A binder for this site on maleate cis-trans isomerase from Aneurinibacillus faced a mixed chemical problem: exposed strand backbone needed hydrogen-bond partners, while nearby nonpolar patches lay among charged side chains that are costly to bury.

Target sequence: MCYCEETYGIEQYQLKEGKLFKSWNERITFYYDPNEGERQTDYLANNLGWFVVSSKLKRVLDSLEKGNIQYFPVRIIDKCTNEPLEGYFVANIINVVDALCLEHSKDSVFELDGEKIYSVQKYALTKENVAGNHIIKLKGDEIPVFVSEKFREEIEKNGIIGCDFQEVKVV

Starting minibinder, 63 residues: GAYQHFDKWERETSEYINSLSEEEILEAMKKVLDEKGLDPSDPKNTFFLLWGVFMMLFAKLFN

This is the structural model for those sequences.
């Protein structure tokens, strides 16, 4: 598990919203805790919910996607040894696809101070839009990342550590 | 098929959230709103609210 406390004015959502980002700060540092979860994985879980990837995982991503992912070099420091973990990037997925099928999804609508907040509980995606894509974000709900079966197979085939997958409905 | 990509911690937290009633989720949202002082009419604050709920429940599971 990695922790970053200082982003130098970058908002957490700016690397989650699926938009091209131009203002990366090279001083951004995650502190890796080797006692939390698997040791030194290719996908590093973190408090910002950013897509932190190893060079090995980046190569698999590059083999599947052309021009739809930005990569920013990031510092990872092992908090126990105070030594760097080399070859990590923050990946910004900018492939936003209109594949969310709310009709077949399970969602909840919450009313807070006269505003409606939508929260999808079980996702359903449009088959046509998923079939043409390997790693996407959903228009209207950009926080989660969705991947194709070929993506999952390539991750497993290449021995990528730290990724987990939950199948979603495709209609 | 299609898959939601996670790490193990994110998957377990998402499964826990999916097990909660709408009332339990609404109560968590109210706690985050109160603690952070968010205005839900701002679209950016919807993101912070939902992420805040995710992180609160993540901390509950793993602390």

The binder's N-terminal strand paired with target backbone around Val145 to Val147 and Asp164 to Val168. Its first helix reached target Tyr43 and Asp164, its second covered Phe110 and Leu112, and its third lay against Tyr13 and its neighbours. All structures and outcomes here were computed, and none was confirmed by experiment. Each design was built on the current lead, initially the starting sequence, and compared with it.

## Design 1: Y3I

Binder Tyr3, in the strand, lay against target Glu149, Arg152 and Phe165 to Glu167. Under Y3I, predicted affinity went down, and the substitution was dropped. Isoleucine kept the backbone bond to target Val147 and touched that residue, but no longer reached Glu167, and binder Gly1 lost its backbone bond to target Glu149. The shorter, branched side chain probably covered this partly polar surface less well.

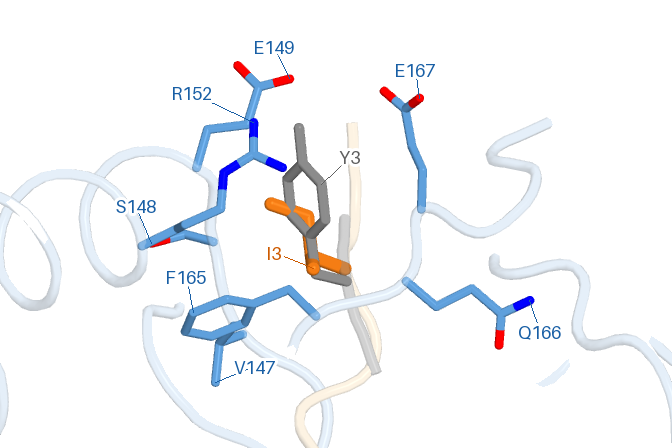
Y3I near target Glu149, Arg152 and Glu167, with the old side chain gray, the new one orange and target residues blue. Each close-up shows one of several predicted models, with close polar atoms joined by dashes; the text follows the consensus of the predictions, so the two can differ.

## Design 2: T46I

Binder Thr46, in the third helix, touched target Ile117. Computed against the current lead, T46I was about flat for binding and was not kept. Isoleucine only grazed target Leu112, and binder Leu50 lost contact with target Ile117, so the added hydrophobic surface apparently found little to cover.

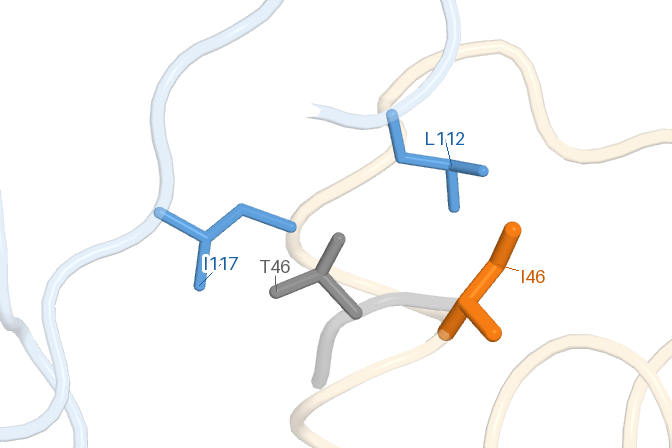
T46I with target Leu112 and Ile117.

## Design 3: Y3V and P40N

This design replaced binder Tyr3, beside target Glu149 and Arg152, and binder Pro40, a loop residue resting on target Glu115. In predicted binding, the advantage went to the current lead. The variant could not be placed reliably on the target, leaving its contacts unknown. Loss of the tyrosine ring would fit the Y3I result, but the loop substitution may also have contributed.

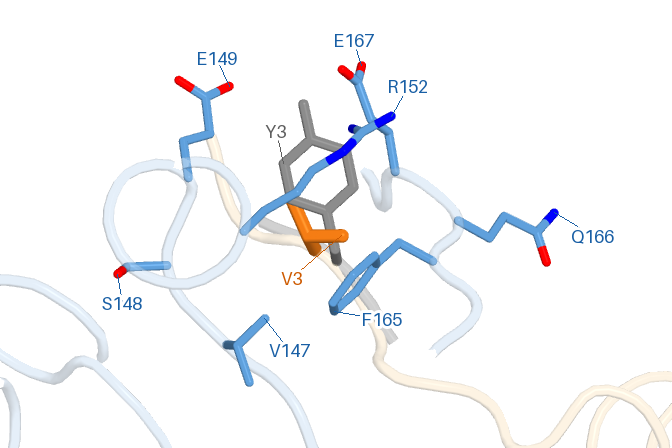
Y3V with target Val147, Glu149, Arg152 and Phe165.

## Design 4: I25T and M29W

In the binder's second helix, Ile25 touched target Phe110, and Met29 touched both Phe110 and Leu112. Per the model, binding after I25T and M29W moved downward, and neither was kept. Both new residues met target Phe110, but Trp29 exchanged Leu112 for Ile117, and binder Leu26 came away from Phe110. Added polarity, added bulk or both may have unsettled this nonpolar patch.

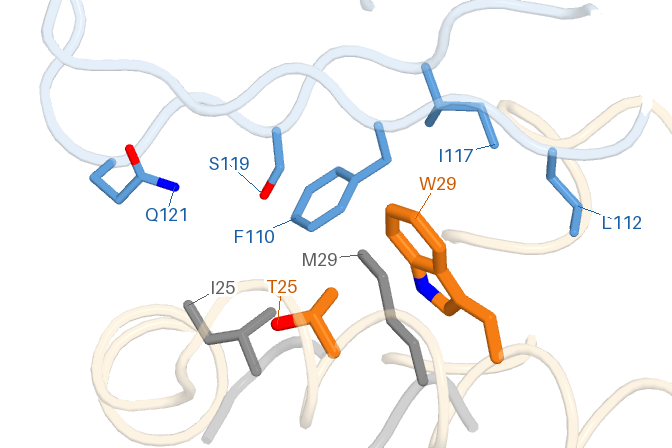
I25T and M29W with target Phe110, Leu112 and Ile117.

## Design 5: H5L and D7T

Binder His5 pointed from the strand into a pocket of target Tyr43, Phe51, Val145, Cys163 and Phe165, while Asp7, in the following loop, touched target Tyr43 and Ala45. H5L with D7T seemed to enhance predicted affinity, and this design became the current lead. Leu5 kept the pocket contacts and added target Val147 and Phe151; Thr7 retained the aspartate's partners. Leucine plausibly suited the oily pocket better than polar histidine, although neither substitution was tested alone.

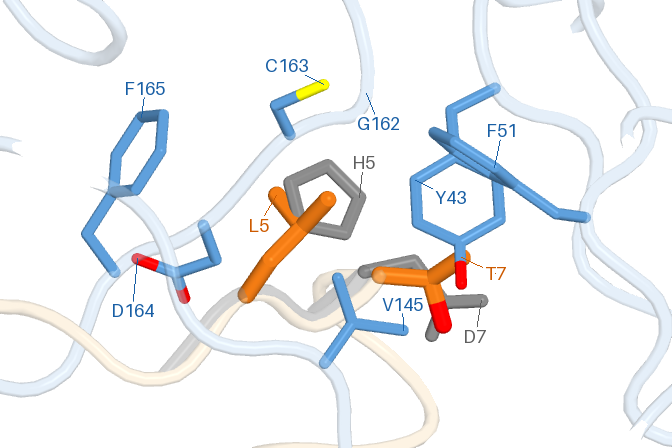
H5L and D7T with target Tyr43, Phe51, Val145 and Phe165.

## Design 6: M55F

Binder Met55, in the third helix, rested on target Asn47. Under M55F, predicted affinity held roughly steady, so methionine stayed. The ring kept that contact and also reached target Met1, but touching a probably mobile chain end seemed to add little.

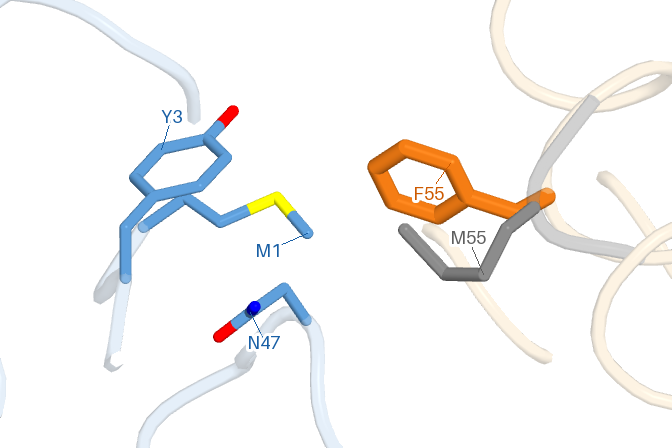
M55F with target Met1, Tyr3 and Asn47.

## Design 7: F6Y

Binder Phe6, at the strand's end, made a backbone hydrogen bond to target Asp164 and leaned on Asp164 and Gln166. The computed outcome of F6Y was essentially flat for binding, and the current lead stood. Tyrosine made the same contacts, its hydroxyl apparently finding no partner.

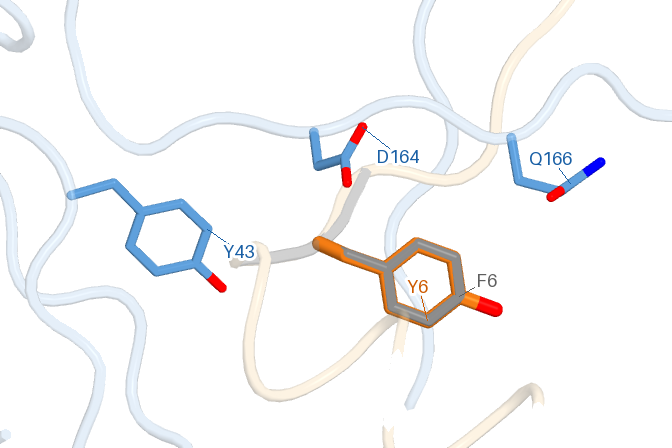
F6Y with target Tyr43, Asp164 and Gln166.

## Design 8: Y3W

In the current lead, binder Tyr3 hydrogen-bonded to target Glu149 and still lay against Arg152 and Phe165 to Glu167. Against Y3W, the current lead held a large advantage in predicted binding and was retained. No dependable bound arrangement emerged for the variant. The larger indole may not have fitted; together with the smaller replacements, this suggested a preference for tyrosine's particular shape and hydroxyl.

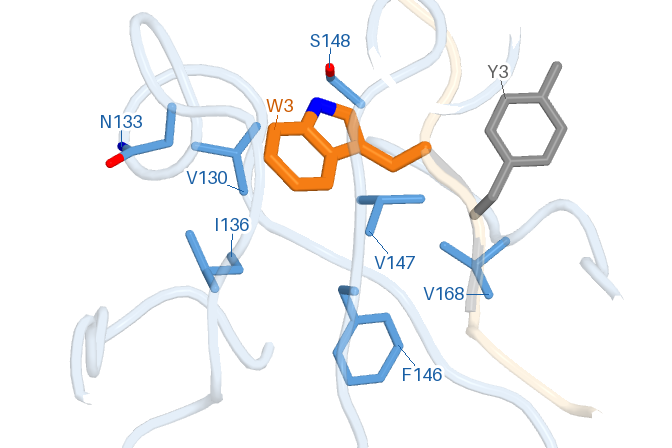
Y3W with target Phe146, Val147, Ser148 and Val168.

## Design 9: Q4W

Binder Gln4, mid-strand, touched target Pro144 and Phe146 and paired through its backbone with Gln166. Modelled binding after Q4W moved sharply downward, and glutamine stayed. The complex was too uncertain for contacts to be read. One possibility was that tryptophan's bulk obstructed strand pairing.

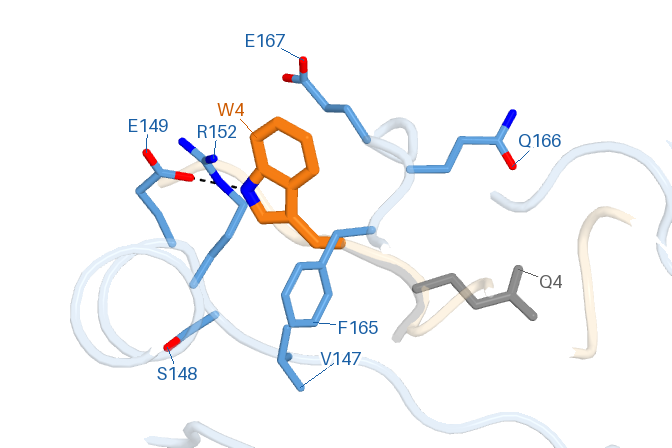
Q4W with target Val147, Glu149, Arg152 and Gln166.

## Design 10: W51L

Binder Trp51, in the third helix, lay on target Gln12, Leu48 and Gly49. W51L appeared to raise predicted affinity and was carried forward. Leucine sat instead against target Tyr13, Lys16 and Ile143, while binder Met55 took over target Leu48 and Gly49. Farther away, binder Tyr3 gained a hydrogen bond to target Arg152, and binder Phe6 lost its packing. The smaller side chain probably let the helix settle more favorably.

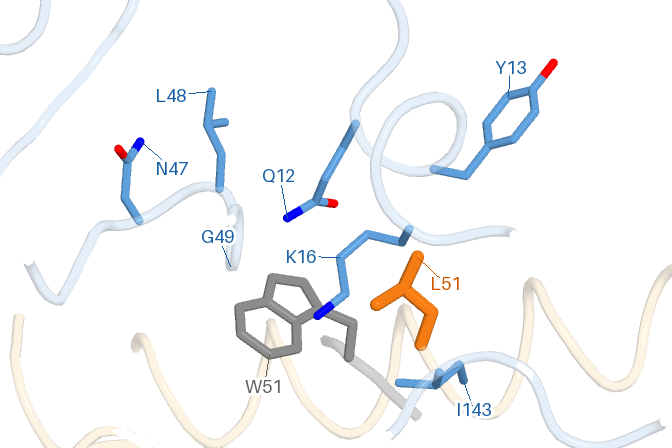
W51L with target Gln12, Tyr13, Lys16, Leu48 and Ile143.

## Design 11: L51I

Binder Leu51, now among target Tyr13, Lys16 and Ile143, was exchanged for its isomer. Under L51I, expected affinity fell, and leucine remained. Isoleucine kept those partners and added target Gln12, but binder Leu49 lost target Ile117 and binder Met55 lost target Leu48. Branching closer to the backbone may have shifted the helix at its neighbours' expense.

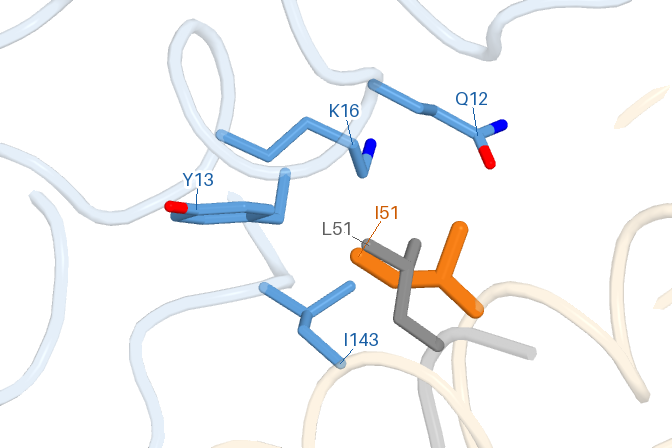
L51I with target Gln12, Tyr13, Lys16 and Ile143.

## Design 12: F48W and F58I

In the binder's third helix, Phe48 touched target Tyr13 and Phe58 touched target Met1. Computed against the current lead, F48W with F58I was strongly negative for binding, and both were dropped. Trp48 spread across target Glu11 to Tyr13, and Ile58 still met Met1, but binder Leu51 lost target Tyr13 and binder Met55 lost target Leu48. The helix had probably been displaced, though the cost could not be assigned to either substitution.

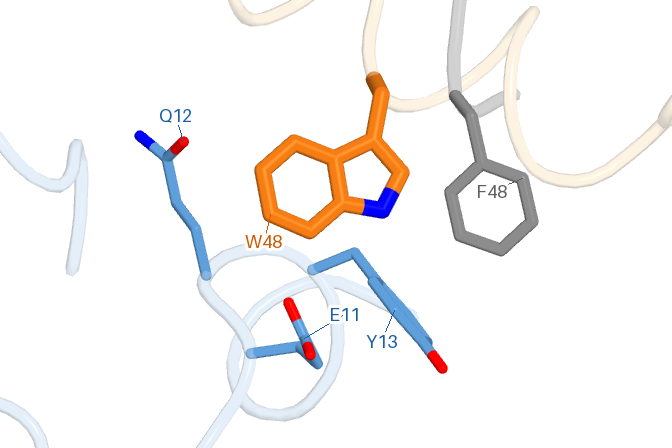
F48W with target Glu11, Gln12 and Tyr13.

## Design 13: F47M and F48H

Binder Phe47, also in the third helix, spanned target Tyr13, Lys16, Glu17, Glu142 and Ile143, while its neighbour Phe48 touched Tyr13. In predicted binding, F47M with F48H roughly tied with the current lead, which stayed. Met47 retained only target Glu17 and Ile143, and His48 remained on Tyr13. Neither phenyl ring seemed essential on this partly charged surface.

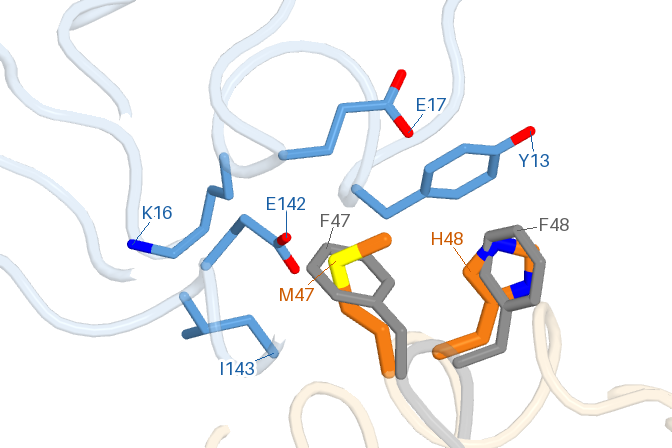
F47M and F48H with target Tyr13, Lys16, Glu17 and Ile143.

## Design 14: F6N

By this stage, binder Phe6 engaged the target only through its backbone bond to Asp164. Per the model, binding after F6N moved upward, making this design the current lead. Asparagine kept that bond and added no contact itself, although binder Leu50, Leu51 and Phe58 gained target Ser119, Gln12 and Asn46, respectively. Local contacts did not explain the gain; a small polar residue may have suited this spot better than either aromatic.

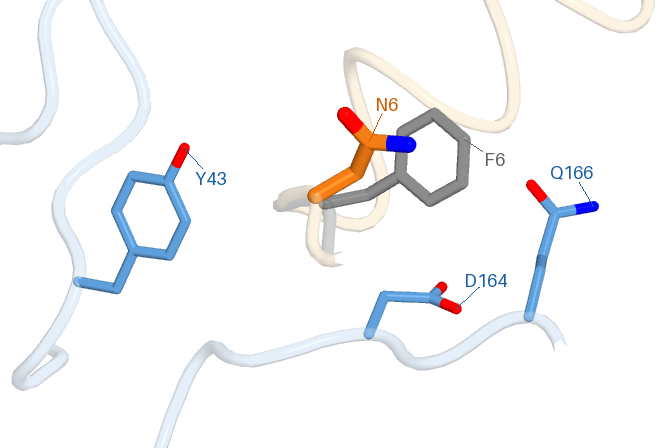
F6N with target Tyr43, Asp164 and Gln166.

## Design 15: L33R

Binder Leu33, in the second helix, touched target Leu112. L33R seemed to leave predicted affinity intact and was not adopted. Arginine kept that contact and formed a salt bridge with target Asp113, while binder Leu26 lost target Phe110. A surface salt bridge often barely repays the cost of shedding water, which may have applied here.

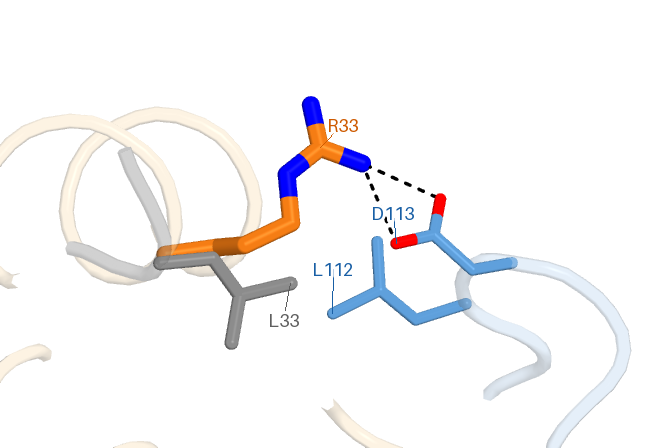
L33R with target Leu112 and Asp113.

## Design 16: W9Q and F48I

Binder Trp9, in the first helix, touched target Met1, Gly37 and Ala45, and binder Phe48 rested on target Tyr13. Under W9Q and F48I, computed affinity held about steady, and neither was kept. Gln9 retained only target Ala45, while Ile48 still met Tyr13. Both aromatics appeared replaceable, unless opposing effects cancelled.

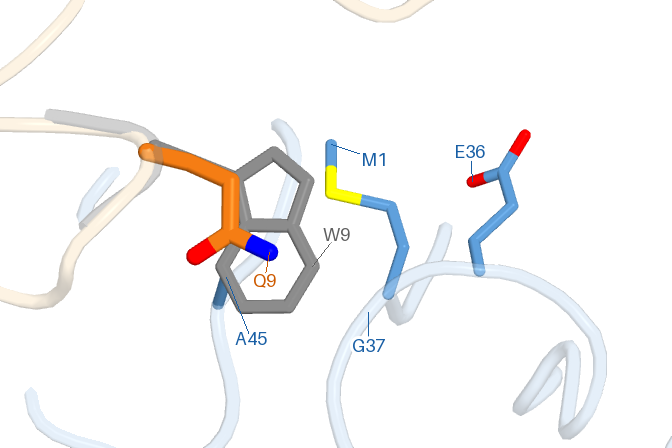
W9Q with target Met1, Glu36, Gly37 and Ala45.

## What the predictions favored

The best overall was design 14, carrying H5L, F6N, D7T and W51L. It was predicted to bind far better than the starting sequence, with a confidently modelled interface.

Final sequence: GAYQLNTKWERETSEYINSLSEEEILEAMKKVLDEKGLDPSDPKNTFFLLLGVFMMLFAKLFN

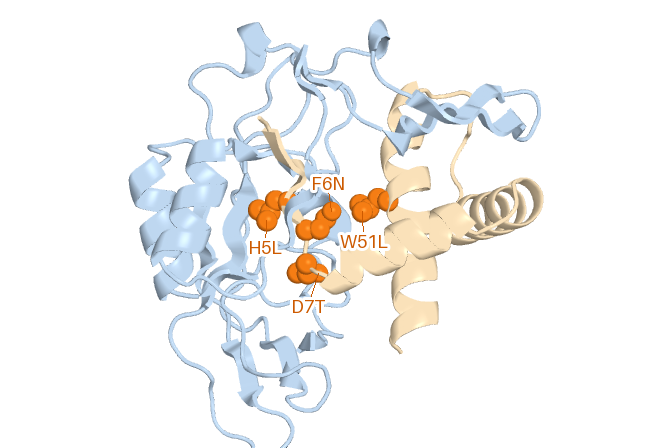
The whole final complex, with the target pale blue, the binder pale orange and side chains that differ from the start as orange spheres.

The predictions favored a binder strand paired with the target's backbone, with tyrosine at position 3 against target Glu149 and Arg152, glutamine at 4 and small, polar asparagine at 6. Leucine at 5 filled the target's hydrophobic pocket around Phe51 and Phe165, and was favored together with threonine at 7. In the third helix, leucine at 51 beside target Tyr13 and Ile143 was preferred to tryptophan or isoleucine. In the second, the original nonpolar side chains remained the choice over target Phe110 and Leu112.

The predictions argued against tryptophan or small branched residues at binder position 3, tryptophan at 4, and the pairs I25T with M29W and F48W with F58I. Binder positions 9, 33, 46, 47, 48 and 55 tolerated some substitutions without gain, suggesting that an extra contact or salt bridge mattered less than side chains that let the strand and helices sit well together.